Target, aralkylamine N-acetyltransferase from Panagrolaimidae (possibly one domain of the protein): MADGEPFGEGLVIRKATDDDFQDILDFICEDFMINEPLTDALNGKRHEMEQLFIDLVKQGLSEPHLTYLVRSTNSNKVAALRLTGVLDRPHEPEELPHYESYTADVIAKLLSTLEHKTWDILPPNVSRLATWIIISVGKDFTRRGIAQKLVEYKLDEIKRAGCSGIVTEATASNSQKLFSKLGYTVLYEILHSDWKDKNDQVIFKCNDSTDRAQLNYISL

Starting nanobody, the first working design, with both chains numbered sequentially as shown: QVQLVESGGGLVQAGGSLRLSCVVSGSDLSRYDPGWYRQAPGKQRELVAAILVNRSAIYVDSVKGRFTISKDNAKKTVYLQMNSLKPEDTADYFCNLSRGRFGTLTVWGQGTQVTVSS

Predicted complex (target, then binder):
């Protein structure tokens, strides 16, 4: 279970399995969520977000198993995660999600709205894409180039799964900058100032410089 | 309309076993990721186990090795076999079915109570 390739000093990377479910969920809820701008803007708590993250982790652990986990060799702690899914072009219109928690509900609706634009914008011959569901580096492991290494890791495997490209919803200014640096195209974006509730109030007022969510794409 | 009915809960001594059943009506079970959740008094509802479309199962650490989730598509039934029960397993247990990318079609049952006495 702890086997893996070296992935920088003191780190190993390996493909995630079902046995990693709890570690992945805990990492997302206890590290990623704390610094994610949308969740932070709504003061979201684990109990409010957990069902959304369970659904995302289930997607990332499904076939064709493209999710990777980075662990510290010293502590065996999760150091970083590339939660990876596959999107197939739908044959029927897709519905927006609904969650009992307001916080999860409005975040999921924003993400789904962006995701649905993928198939409106890309030409019909694009039928299968990988998606970076969550790219996250633990706060004790930042500023070591790990995120870039993760999104570049084993892209041949993604091609062999039938994916012609990669799409992701970048909700933080730092991830938006990373994907821009790596040559991703912004297919669509939603300014937070345009994203309002039924009372015409802006939903996301982030505590950092983040002011939009982006749908990023790169062909493989 | 999809409906879920849980059964099999009850009072059991620590170390004992129970088998929960969740009968699905109004749709094919094979189209969903079935799961079991639980909610102890004063706590939030939490995942216990789920089956992915590829038939692999996931479990929270607190039940791994003791609980087994399974399904029978022909009987439209989802099961949770609970062995080596502990008092901290006391909770209302809920079956759910989910489908779609963000769980966009999610159906919940009414729950069944499990009480584990020491």
């Amino acid at each position: 279970m702890a086997d893996g390739e070296p992935f920088g000093e003191g780190l190993v990377i390996r493909k995630a399995t079902d046995d990693d479910f709890q570690d992945i969920l805990d990492f997302i809820c206890e590290d990623f969520m704390i610094n994610e701008p949308l969740t932070d803007a709504l003061n979201g708590k684990r109990h409010e977000m957990e069902q959304l993250f369970i659904d995302l982790v289930k997607q990332g652990l499904s076939e064709p198993h493209l999710t990777y986990l980075v662990r510290s060799t010293n502590s065996n702690k999760v150091a970083a995660l590339r939660l990876t899914g596959v999107l197939d072009r739908p044959h029927e219109p897709e519905e927006l999600p609904h969650y009992e928690s307001y916080t999860a509900d409005v975040i999921a609706k924003l993400l789904s709205t962006l995701e649905h634009k993928t198939w409106d914008i890309l030409p019909p011959n694009v039928s299968r894409l990988a998606t970076w569901i969550i790219i996250s580096v633990g706060k004790d492991f930042t500023r070591r180039g790990i995120a870039q290494k993760l999104v570049e890791y084993k892209l041949d495997e993604i091609k062999r799964a039938g994916c012609s490209g990669i799409v992701t919803e970048a909700t933080a200014s730092n991830s938006q900058k990373l994907f821009s640096k790596l040559g991703y195209t912004v297919l669509y974006e939603i300014l937070h100032s345009d994203w309002k509730d039924k009372n015409d109030q802006v939903i996301f007022k982030c505590n950092d410089s983040t002011d939009r969510a982006q749908l990023n794409y790169i062909s493989l | 309309q999809v409906q879920l009915v849980e059964s099999g809960g009850g009072l059991v001594q620590a170390g004992g076993s129970l088998r929960l059943s969740c009968v699905v009506s109004g749709s094919d079970l094979s189209r969903y990721d079935p799961g079991w959740y639980r909610q102890a008094p004063g706590k939030q509802r939490e995942l216990v186990a789920a089956i992915l479309v590829n038939r692999s199962a996931i479990y929270v650490d607190s039940v791994k090795g003791r609980f087994t989730i399974s399904k029978d598509n022909a009987k439209k039934t989802v099961y949770l076999q609970m062995n080596s029960l502990k008092p901290e397993d006391t909770a209302d247990y809920f079956c759910n079915l989910s489908r779609g990318r963000f769980g966009t079609l999610t159906v919940w049952g009414q729950g069944t109570q499990v009480t584990v006495s020491s």

The structures here are computed models, and the effects on binding are estimates drawn from them that no experiment has yet tested.

## Design 1: Y59N and G103A

What happens when Y59, at the end of the binder's CDR2, becomes asparagine while G103, in CDR3, gains the single methyl group of alanine?

Prediction: Y59N with G103A is expected to reduce affinity, so the working design stays as it is. Binder Y59 makes only a light contact with the target's F21, and N59 makes no lasting contact at all. Position 103 hardly changes, resting lightly near the target's D55 and Y99 with either residue. The backbone hydrogen bond from binder D61 to the target's Q22 also disappears. A likely reason is that a small polar side chain cannot replace an aromatic one beside F21, though the pair doesn't prove which substitution is responsible.

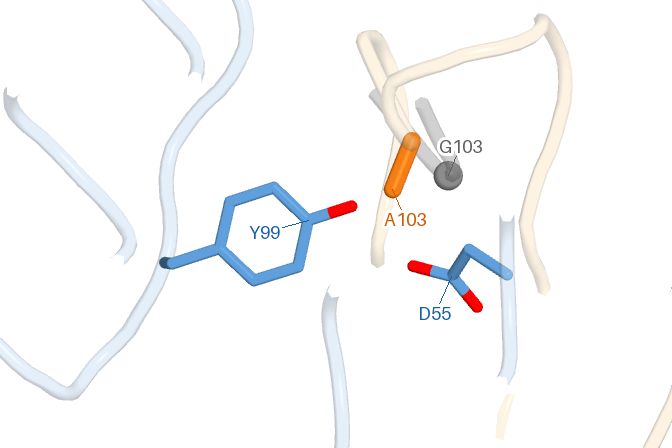
Close-up of G103A, with the binder's old residue in gray, the new one in orange and the target's D55 and Y99 in blue. Throughout, dashed lines are the polar contacts of just the one model drawn; the text counts only contacts that most of the models share.

## Design 2: L52F and F102R

Binder L52 sits in CDR2 and F102 in CDR3. What if the first becomes a larger, aromatic phenylalanine and the second a charged arginine?

Prediction: L52F with F102R is expected to reduce affinity, and the working design is kept. F52 still lies against the target's K58 and L61, as L52 does. The larger shift is at 102. F102 nestles among the target's L52, L56, P97, L111 and S112, while R102 gives up P97 and S112 and forms salt bridges with E115 and E169. The backbone hydrogen bond to the target's Y99 survives. The new charge pairs look attractive, but arginine probably pays a price for placing its charge among leucines. Because L52F came along, that remains an inference.

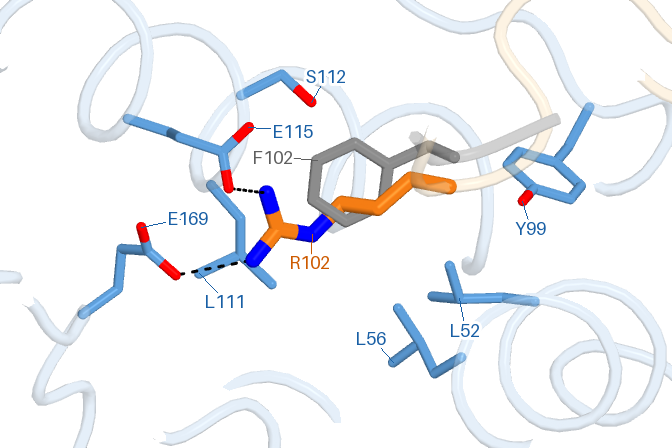
Close-up of F102R, with the target's L52, L56, Y99, L111, S112, E115 and E169.

## Design 3: D33Y and N54Q

D33 lies in the binder's CDR1, and N54 in CDR2. Can tyrosine stand in for the acid while glutamine, one carbon longer, stands in for asparagine?

Prediction: D33Y with N54Q is expected to reduce affinity, leaving the working design unchanged. D33 forms a salt bridge with the target's K58. Y33 still rests against that lysine but has no charge to offer it. At 54, both the old and the new side chain sit against the target's E63, so little seems to change there. The backbone hydrogen bond from binder D61 to the target's Q22 is lost as well. The missing negative charge opposite K58 is a plausible cause, although the two substitutions are not separated.

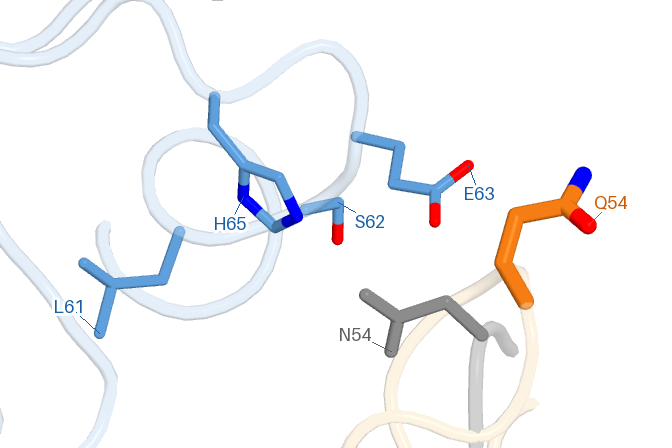
Close-up of N54Q, with the target's L61, S62, E63 and H65.

## Design 4: P34A and S98T

P34 sits in the binder's CDR1 without a steady contact to the target, and S98 sits in CDR3. What do alanine at 34 and threonine at 98 bring?

Prediction: P34A with S98T is expected to enhance affinity, and the pair is carried forward into the working design. The contacts do not explain why. A34 is as far from steady contact as P34 was. S98 has a hydrogen bond to the target's K58, whereas T98 only grazes K58 and D55. Elsewhere, the salt bridge between binder R45 and the target's E100 is lost, as is the contact between binder L52 and the target's L61. The gain therefore stays unexplained, and neither substitution can claim it.

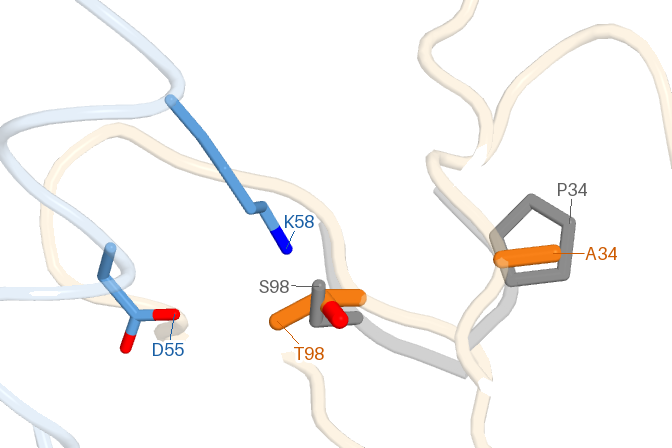
Close-up of S98T and P34A, with the target's D55 and K58.

## Design 5: F102L and T104S

Both positions are in the binder's CDR3. Is leucine, greasy but not aromatic, enough at 102, with serine replacing threonine at 104?

Prediction: F102L with T104S is expected to leave affinity about the same, so neither is adopted. L102 touches the target's L56, P97 and A108, a different neighborhood from the one F102 fills with L52, L56, P97, L111 and S112. It keeps the backbone hydrogen bond to the target's Y99. S104 makes only light contact with the target's E95 and P97, where T104 sits more firmly against E95. Binder R101 also loses its contact with the target's Q59 and its salt bridge with E169. Leucine may hold up because it is still hydrophobic, as this pocket seems to require.

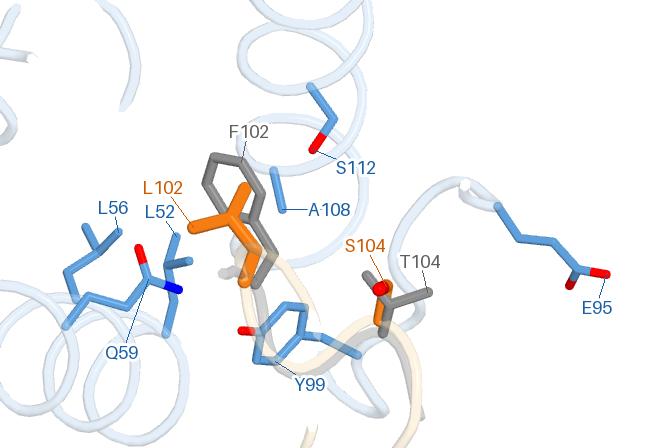
Close-up of F102L and T104S, with the target's L52, L56, Q59, E95, Y99, A108 and S112.

## Design 6: I58L and G103A

I58 is in the binder's CDR2, and G103 in CDR3. Leucine has the same number of carbons as isoleucine, only branched differently. Does that matter, when alanine also replaces G103?

Prediction: I58L with G103A is expected to enhance affinity, and both substitutions join the working design. I58 sits against the target's D18, F21 and K58. L58 keeps D18 and F21 but exchanges K58 for L61. Meanwhile A103 settles against the target's D55, which G103 only brushes. One likely benefit is that leucine meets another hydrophobic side chain, L61, instead of a charged lysine. The alanine may help too, and this design cannot divide the credit.

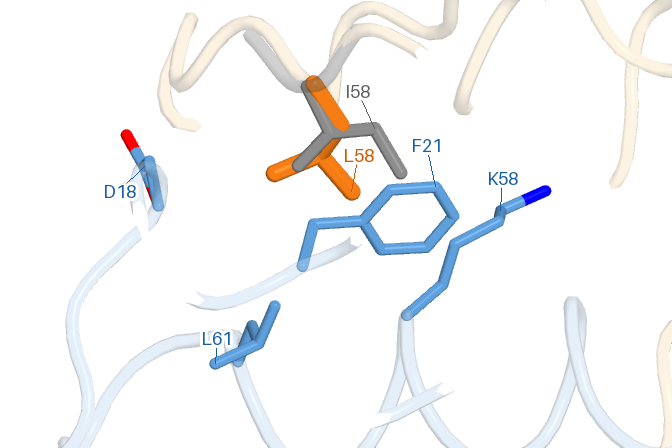
Close-up of I58L, with the target's D18, F21, K58 and L61.

## Design 7: N54E

N54, in the binder's CDR2, lies against the target's E63. What does a negatively charged glutamate do there on its own?

Prediction: N54E is expected to leave affinity essentially unchanged, and the working design stays put. E54 keeps its place beside the target's E63, adds contact with S62, and its side chain forms a hydrogen bond to the backbone of E63. Nearby, binder L52 gains contact with S62, and binder L58 with the target's K58. These additions might suggest a gain, but E54 also brings a negative charge close to the negative E63, and that repulsion may cancel it.

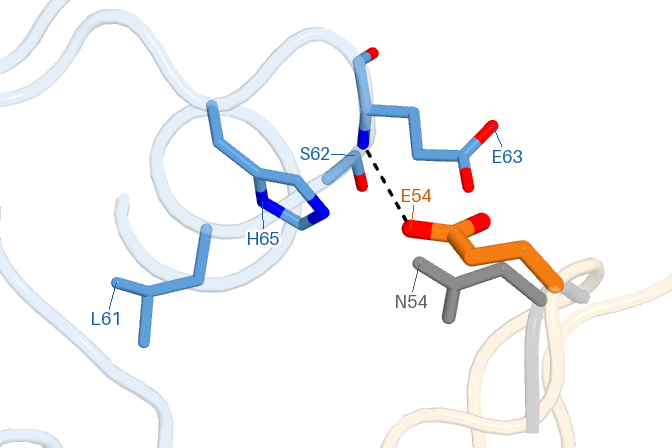
Close-up of N54E, with the target's L61, S62, E63 and H65.

## Design 8: T104N

T104 is in the binder's CDR3, against the target's P97. Does the more polar asparagine do any better?

Prediction: T104N is expected to make no real difference to affinity, so threonine remains in the working design. T104's contact with P97 gives way to a hydrogen bond from the N104 side chain to the backbone of the target's E95. Binder R101 also picks up a hydrogen bond to the target's T131. The likeliest reading is an even trade, a polar contact gained for a nonpolar one lost.

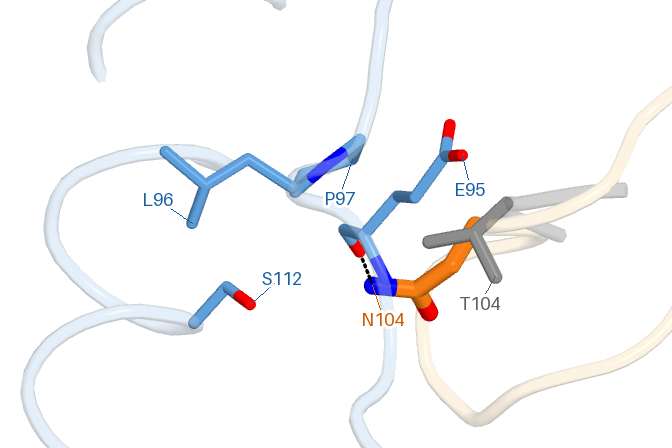
Close-up of T104N, with the target's E95, L96, P97 and S112.

## Design 9: Y59E

Y59, in the binder's CDR2, lies at the margin of the contact, close to the target's F21 and Q22. What if it turns into glutamate, with nothing else altered?

Prediction: Y59E is expected to reduce affinity, and the working design does not change. E59 keeps a faint contact with F21 but not with Q22, and the salt bridge between binder K64 and the target's D19 is lost. This substitution stands alone, so the loss belongs to it. As with asparagine at this position, a polar side chain replaces an aromatic one near F21, and that is probably part of the cost.

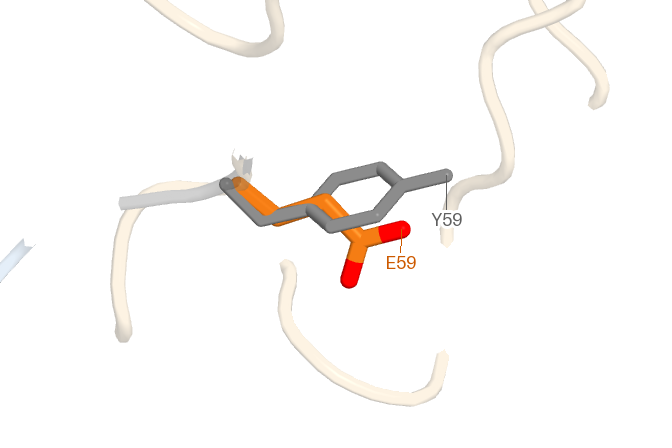
Close-up of Y59E, where no target residue is close enough to be drawn.

## Design 10: L105K

L105, near the end of the binder's CDR3, makes no steady contact with the target. Can a lysine find something to do there?

Prediction: L105K is expected to enhance affinity, and K105 enters the working design. The visible change is small, since K105 comes only into light contact with the target's E95. Lysine is positive and E95 negative, so a mild attraction is a reasonable inference, even without a formed salt bridge. The substitution is tested alone, so the predicted gain is its own.

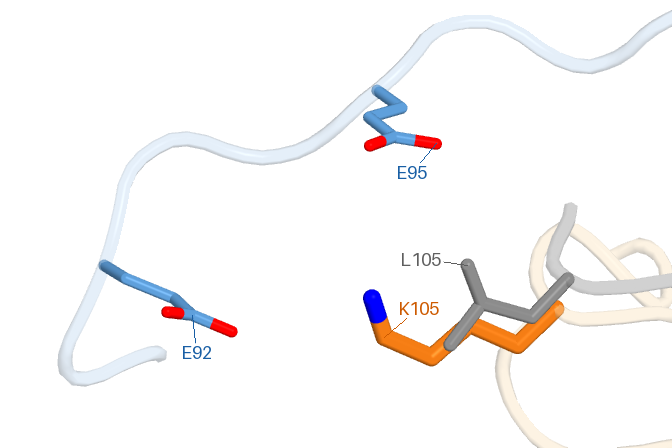
Close-up of L105K, with the target's E92 and E95.

## Design 11: G100R and F102Y

Both residues sit in the binder's CDR3. G100 lightly touches the target's Q59, and F102 is buried among hydrophobic neighbors. What follows from a long, charged arginine at 100 and an added hydroxyl at 102?

Prediction: G100R with F102Y is expected to reduce affinity greatly, so the working design is retained. R100 merely grazes the target's E94. Y102 keeps L52, P97 and S112 and gains Y99 and A108, but it gives up L56, L111 and the backbone hydrogen bond to Y99. Around it, binder L52 loses the target's L61, A103 loses D55 and T104 loses P97. Tyrosine's polar hydroxyl may suit this greasy pocket poorly, but R100 could share the blame.

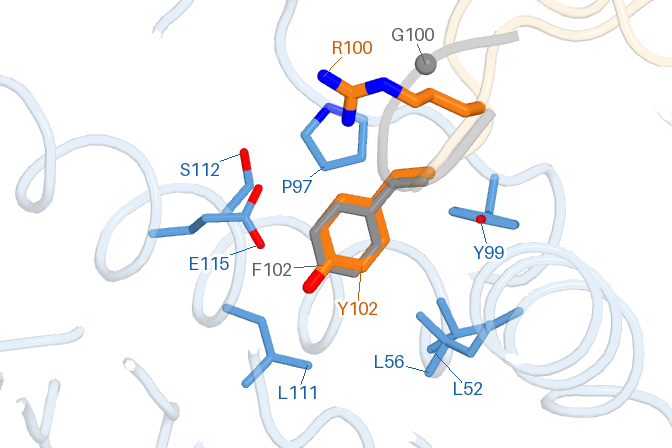
Close-up of F102Y and G100R, with the target's L52, L56, P97, Y99, L111, S112 and E115.

## Design 12: L58R

L58, in the binder's CDR2, rests against the target's D18, F21 and L61. One of those is acidic. Is that enough to welcome an arginine?

Prediction: L58R is expected to reduce affinity greatly, and the working design keeps its leucine. The modelling gives no reliable placement for this variant, so its new contacts cannot be read. What can be said is that L58 touches two hydrophobic residues, F21 and L61, which a charged side chain probably serves badly, whatever D18 might offer.

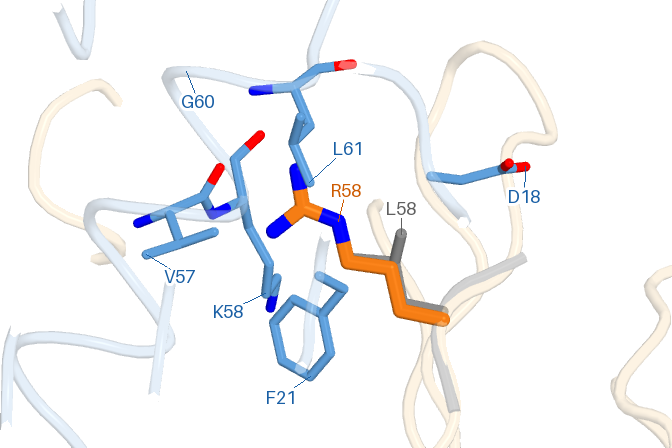
Close-up of L58R laid onto the earlier design's pose, with the target's D18, F21, V57, K58, G60 and L61.

## Design 13: L58N and F102Y

Now asparagine, small and polar, takes position 58 in the binder's CDR2, while tyrosine takes 102 in CDR3. How does the pair fare?

Prediction: L58N with F102Y is expected to reduce affinity greatly, and neither is kept. Again the model doesn't settle on a trustworthy arrangement, so only the old contacts are available: L58 with the target's D18, F21 and L61, and F102 with L52, L56, P97, L111 and S112, plus its backbone hydrogen bond to Y99. Both substitutions add polarity at largely hydrophobic sites, a probable reason for the loss, but their shares cannot be separated.

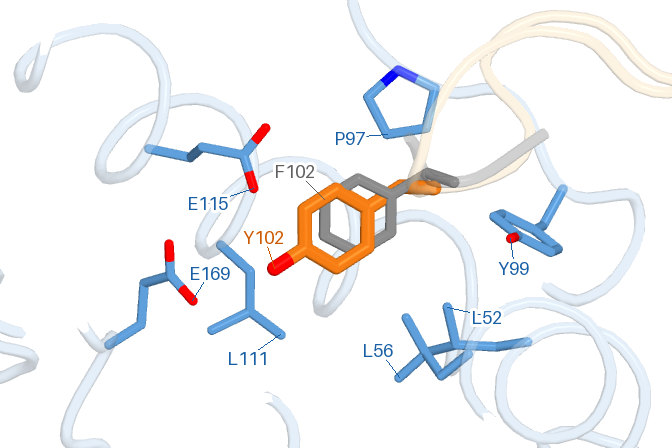
Close-up of F102Y, with the target's L52, L56, P97, Y99, L111, E115 and E169.

## Design 14: A57K and T104A

A57, in the binder's CDR2, uses its backbone to hydrogen bond with the target's D18. What if a lysine goes there, and T104 in CDR3 is trimmed to alanine?

Prediction: A57K with T104A is expected to leave affinity much as it was, so the working design stands. K57 loses the backbone hydrogen bond and only skims D18. A104 still touches the target's E95 but no longer P97. Binder F102 loses contact with the target's L52, while binder G100 and R101 each gain a hydrogen bond to Q59. Gains and losses may simply balance.

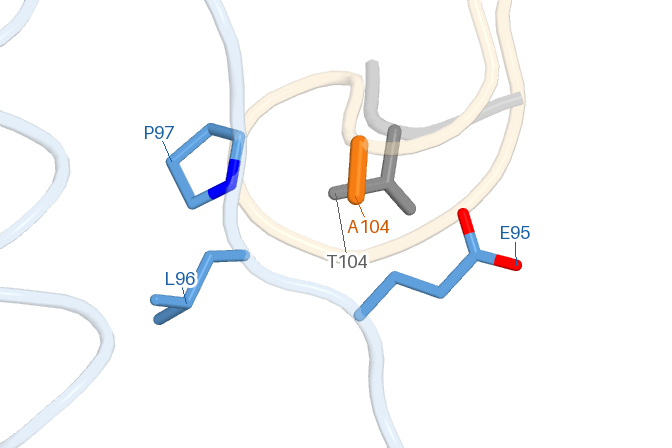
Close-up of T104A, with the target's E95, L96 and P97.

## Design 15: D33E and N54Y

In the binder's CDR1, D33 can become glutamate, which has the same charge on a longer arm. In CDR2, N54 can become a bulky tyrosine. Does the pair work?

Prediction: D33E with N54Y is expected to reduce affinity, and the working design is unaltered. E33 forms a salt bridge with the target's K58, where D33 in the current model only lies against it. Y54 stays beside the target's E63 but loses N54's hydrogen bond to H65. That lost bond may outweigh the new salt bridge, though the pair leaves the cause open.

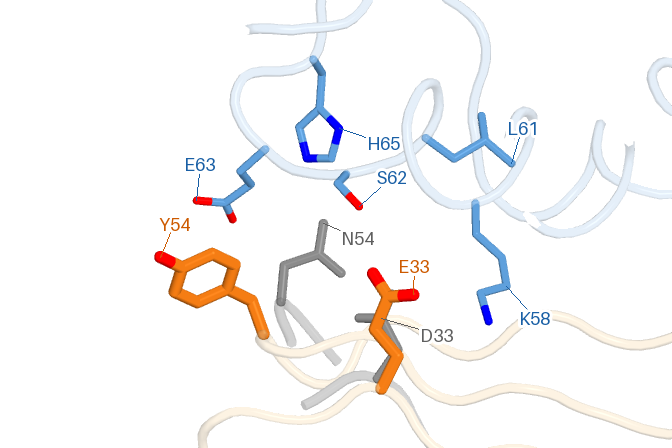
Close-up of N54Y and D33E, with the target's K58, L61, S62, E63 and H65.

## Design 16: L58V and T104W

Valine at 58, in the binder's CDR2, is hydrophobic but shorter than leucine. Tryptophan at 104, in CDR3, is far larger than threonine. What does the combination do?

Prediction: L58V with T104W is expected to reduce affinity, so both are set aside. V58 keeps the target's D18 and F21 but no longer reaches L61. W104 exchanges P97 for E94 while holding E95. Binder R99 gains a salt bridge with the target's E92, and binder R101 gains contact with Q59. The shorter valine's loss of L61 is a plausible cause, but this design alone can't confirm it.

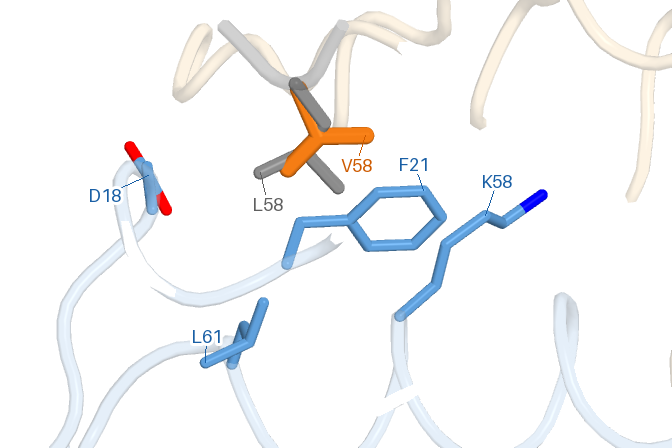
Close-up of L58V, with the target's D18, F21, K58 and L61.

## Design 17: T104W

And tryptophan at 104 in the binder's CDR3, with L58 left in place?

Prediction: T104W is expected to keep affinity about level, and the working design is not changed. W104 again sits against the target's E94 and E95 instead of E95 and P97. Binder R99 again pairs with E92, and R101 touches and hydrogen bonds to Q59. The extra aromatic surface probably gains little beside acidic residues. Since tryptophan alone costs nothing clear, the previous design's loss points toward L58V.

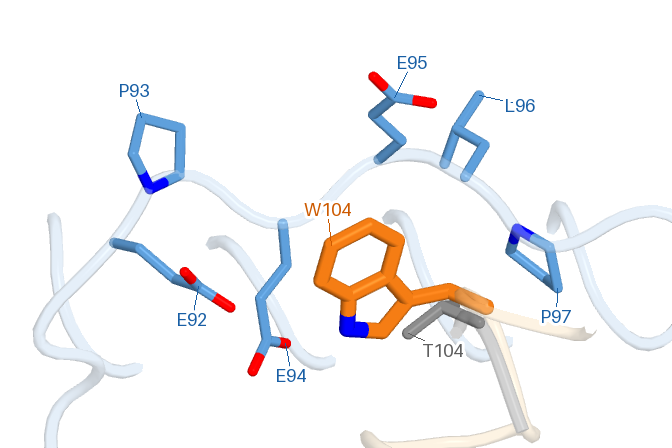
Close-up of T104W, with the target's E92, P93, E94, E95, L96 and P97.

## The final design

The best design carries P34A, I58L, S98T, G103A and L105K, and is expected to enhance affinity greatly over the starting nanobody: QVQLVESGGGLVQAGGSLRLSCVVSGSDLSRYDAGWYRQAPGKQRELVAAILVNRSALYVDSVKGRFTISKDNAKKTVYLQMNSLKPEDTADYFCNLTRGRFATKTVWGQGTQVTVSS

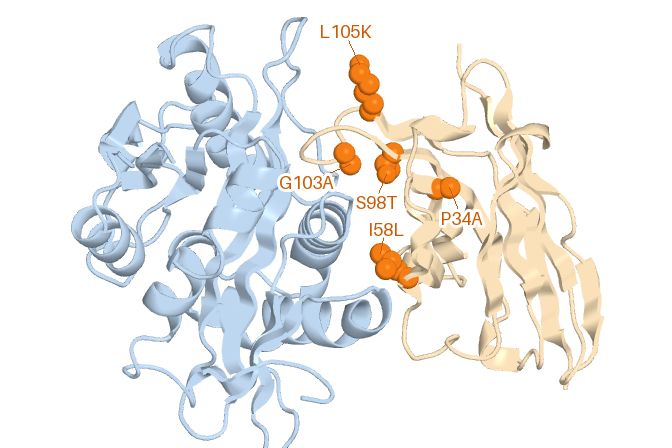
The whole final complex, with the target in pale blue, the binder in pale orange and the side chains that differ from the start as orange spheres.

## What this target wants from a binder

The predictions favor a hydrophobic CDR3 anchor at 102, set among the target's L52, L56, P97 and L111. Phenylalanine serves well, and leucine held level alongside T104S. Arginine and tyrosine appear only in losing pairs, so the case against them is strong but not isolated.

Position 58 favors leucine, which reaches the target's F21 and L61. Arginine alone is predicted to be very costly, asparagine fails in a pair, and valine is the likely culprit in its own. Position 59 favors tyrosine over asparagine or glutamate.

Near the target's K58, aspartate at 33 is the safe choice, since tyrosine and glutamate both appear in losing pairs. At 54, asparagine does well and glutamate alone is tolerated, while glutamine and tyrosine remain in doubt. Position 104 is forgiving, and no substitution there shows a clear gain.

At the acidic edge, lysine at 105 is favored near E95, and R101 pairs with E115, though R101 itself was never varied. P34A with S98T, and G103A with I58L, are favored only as pairs. Above all, avoid placing charge or extra polarity where the target offers a hydrophobic surface.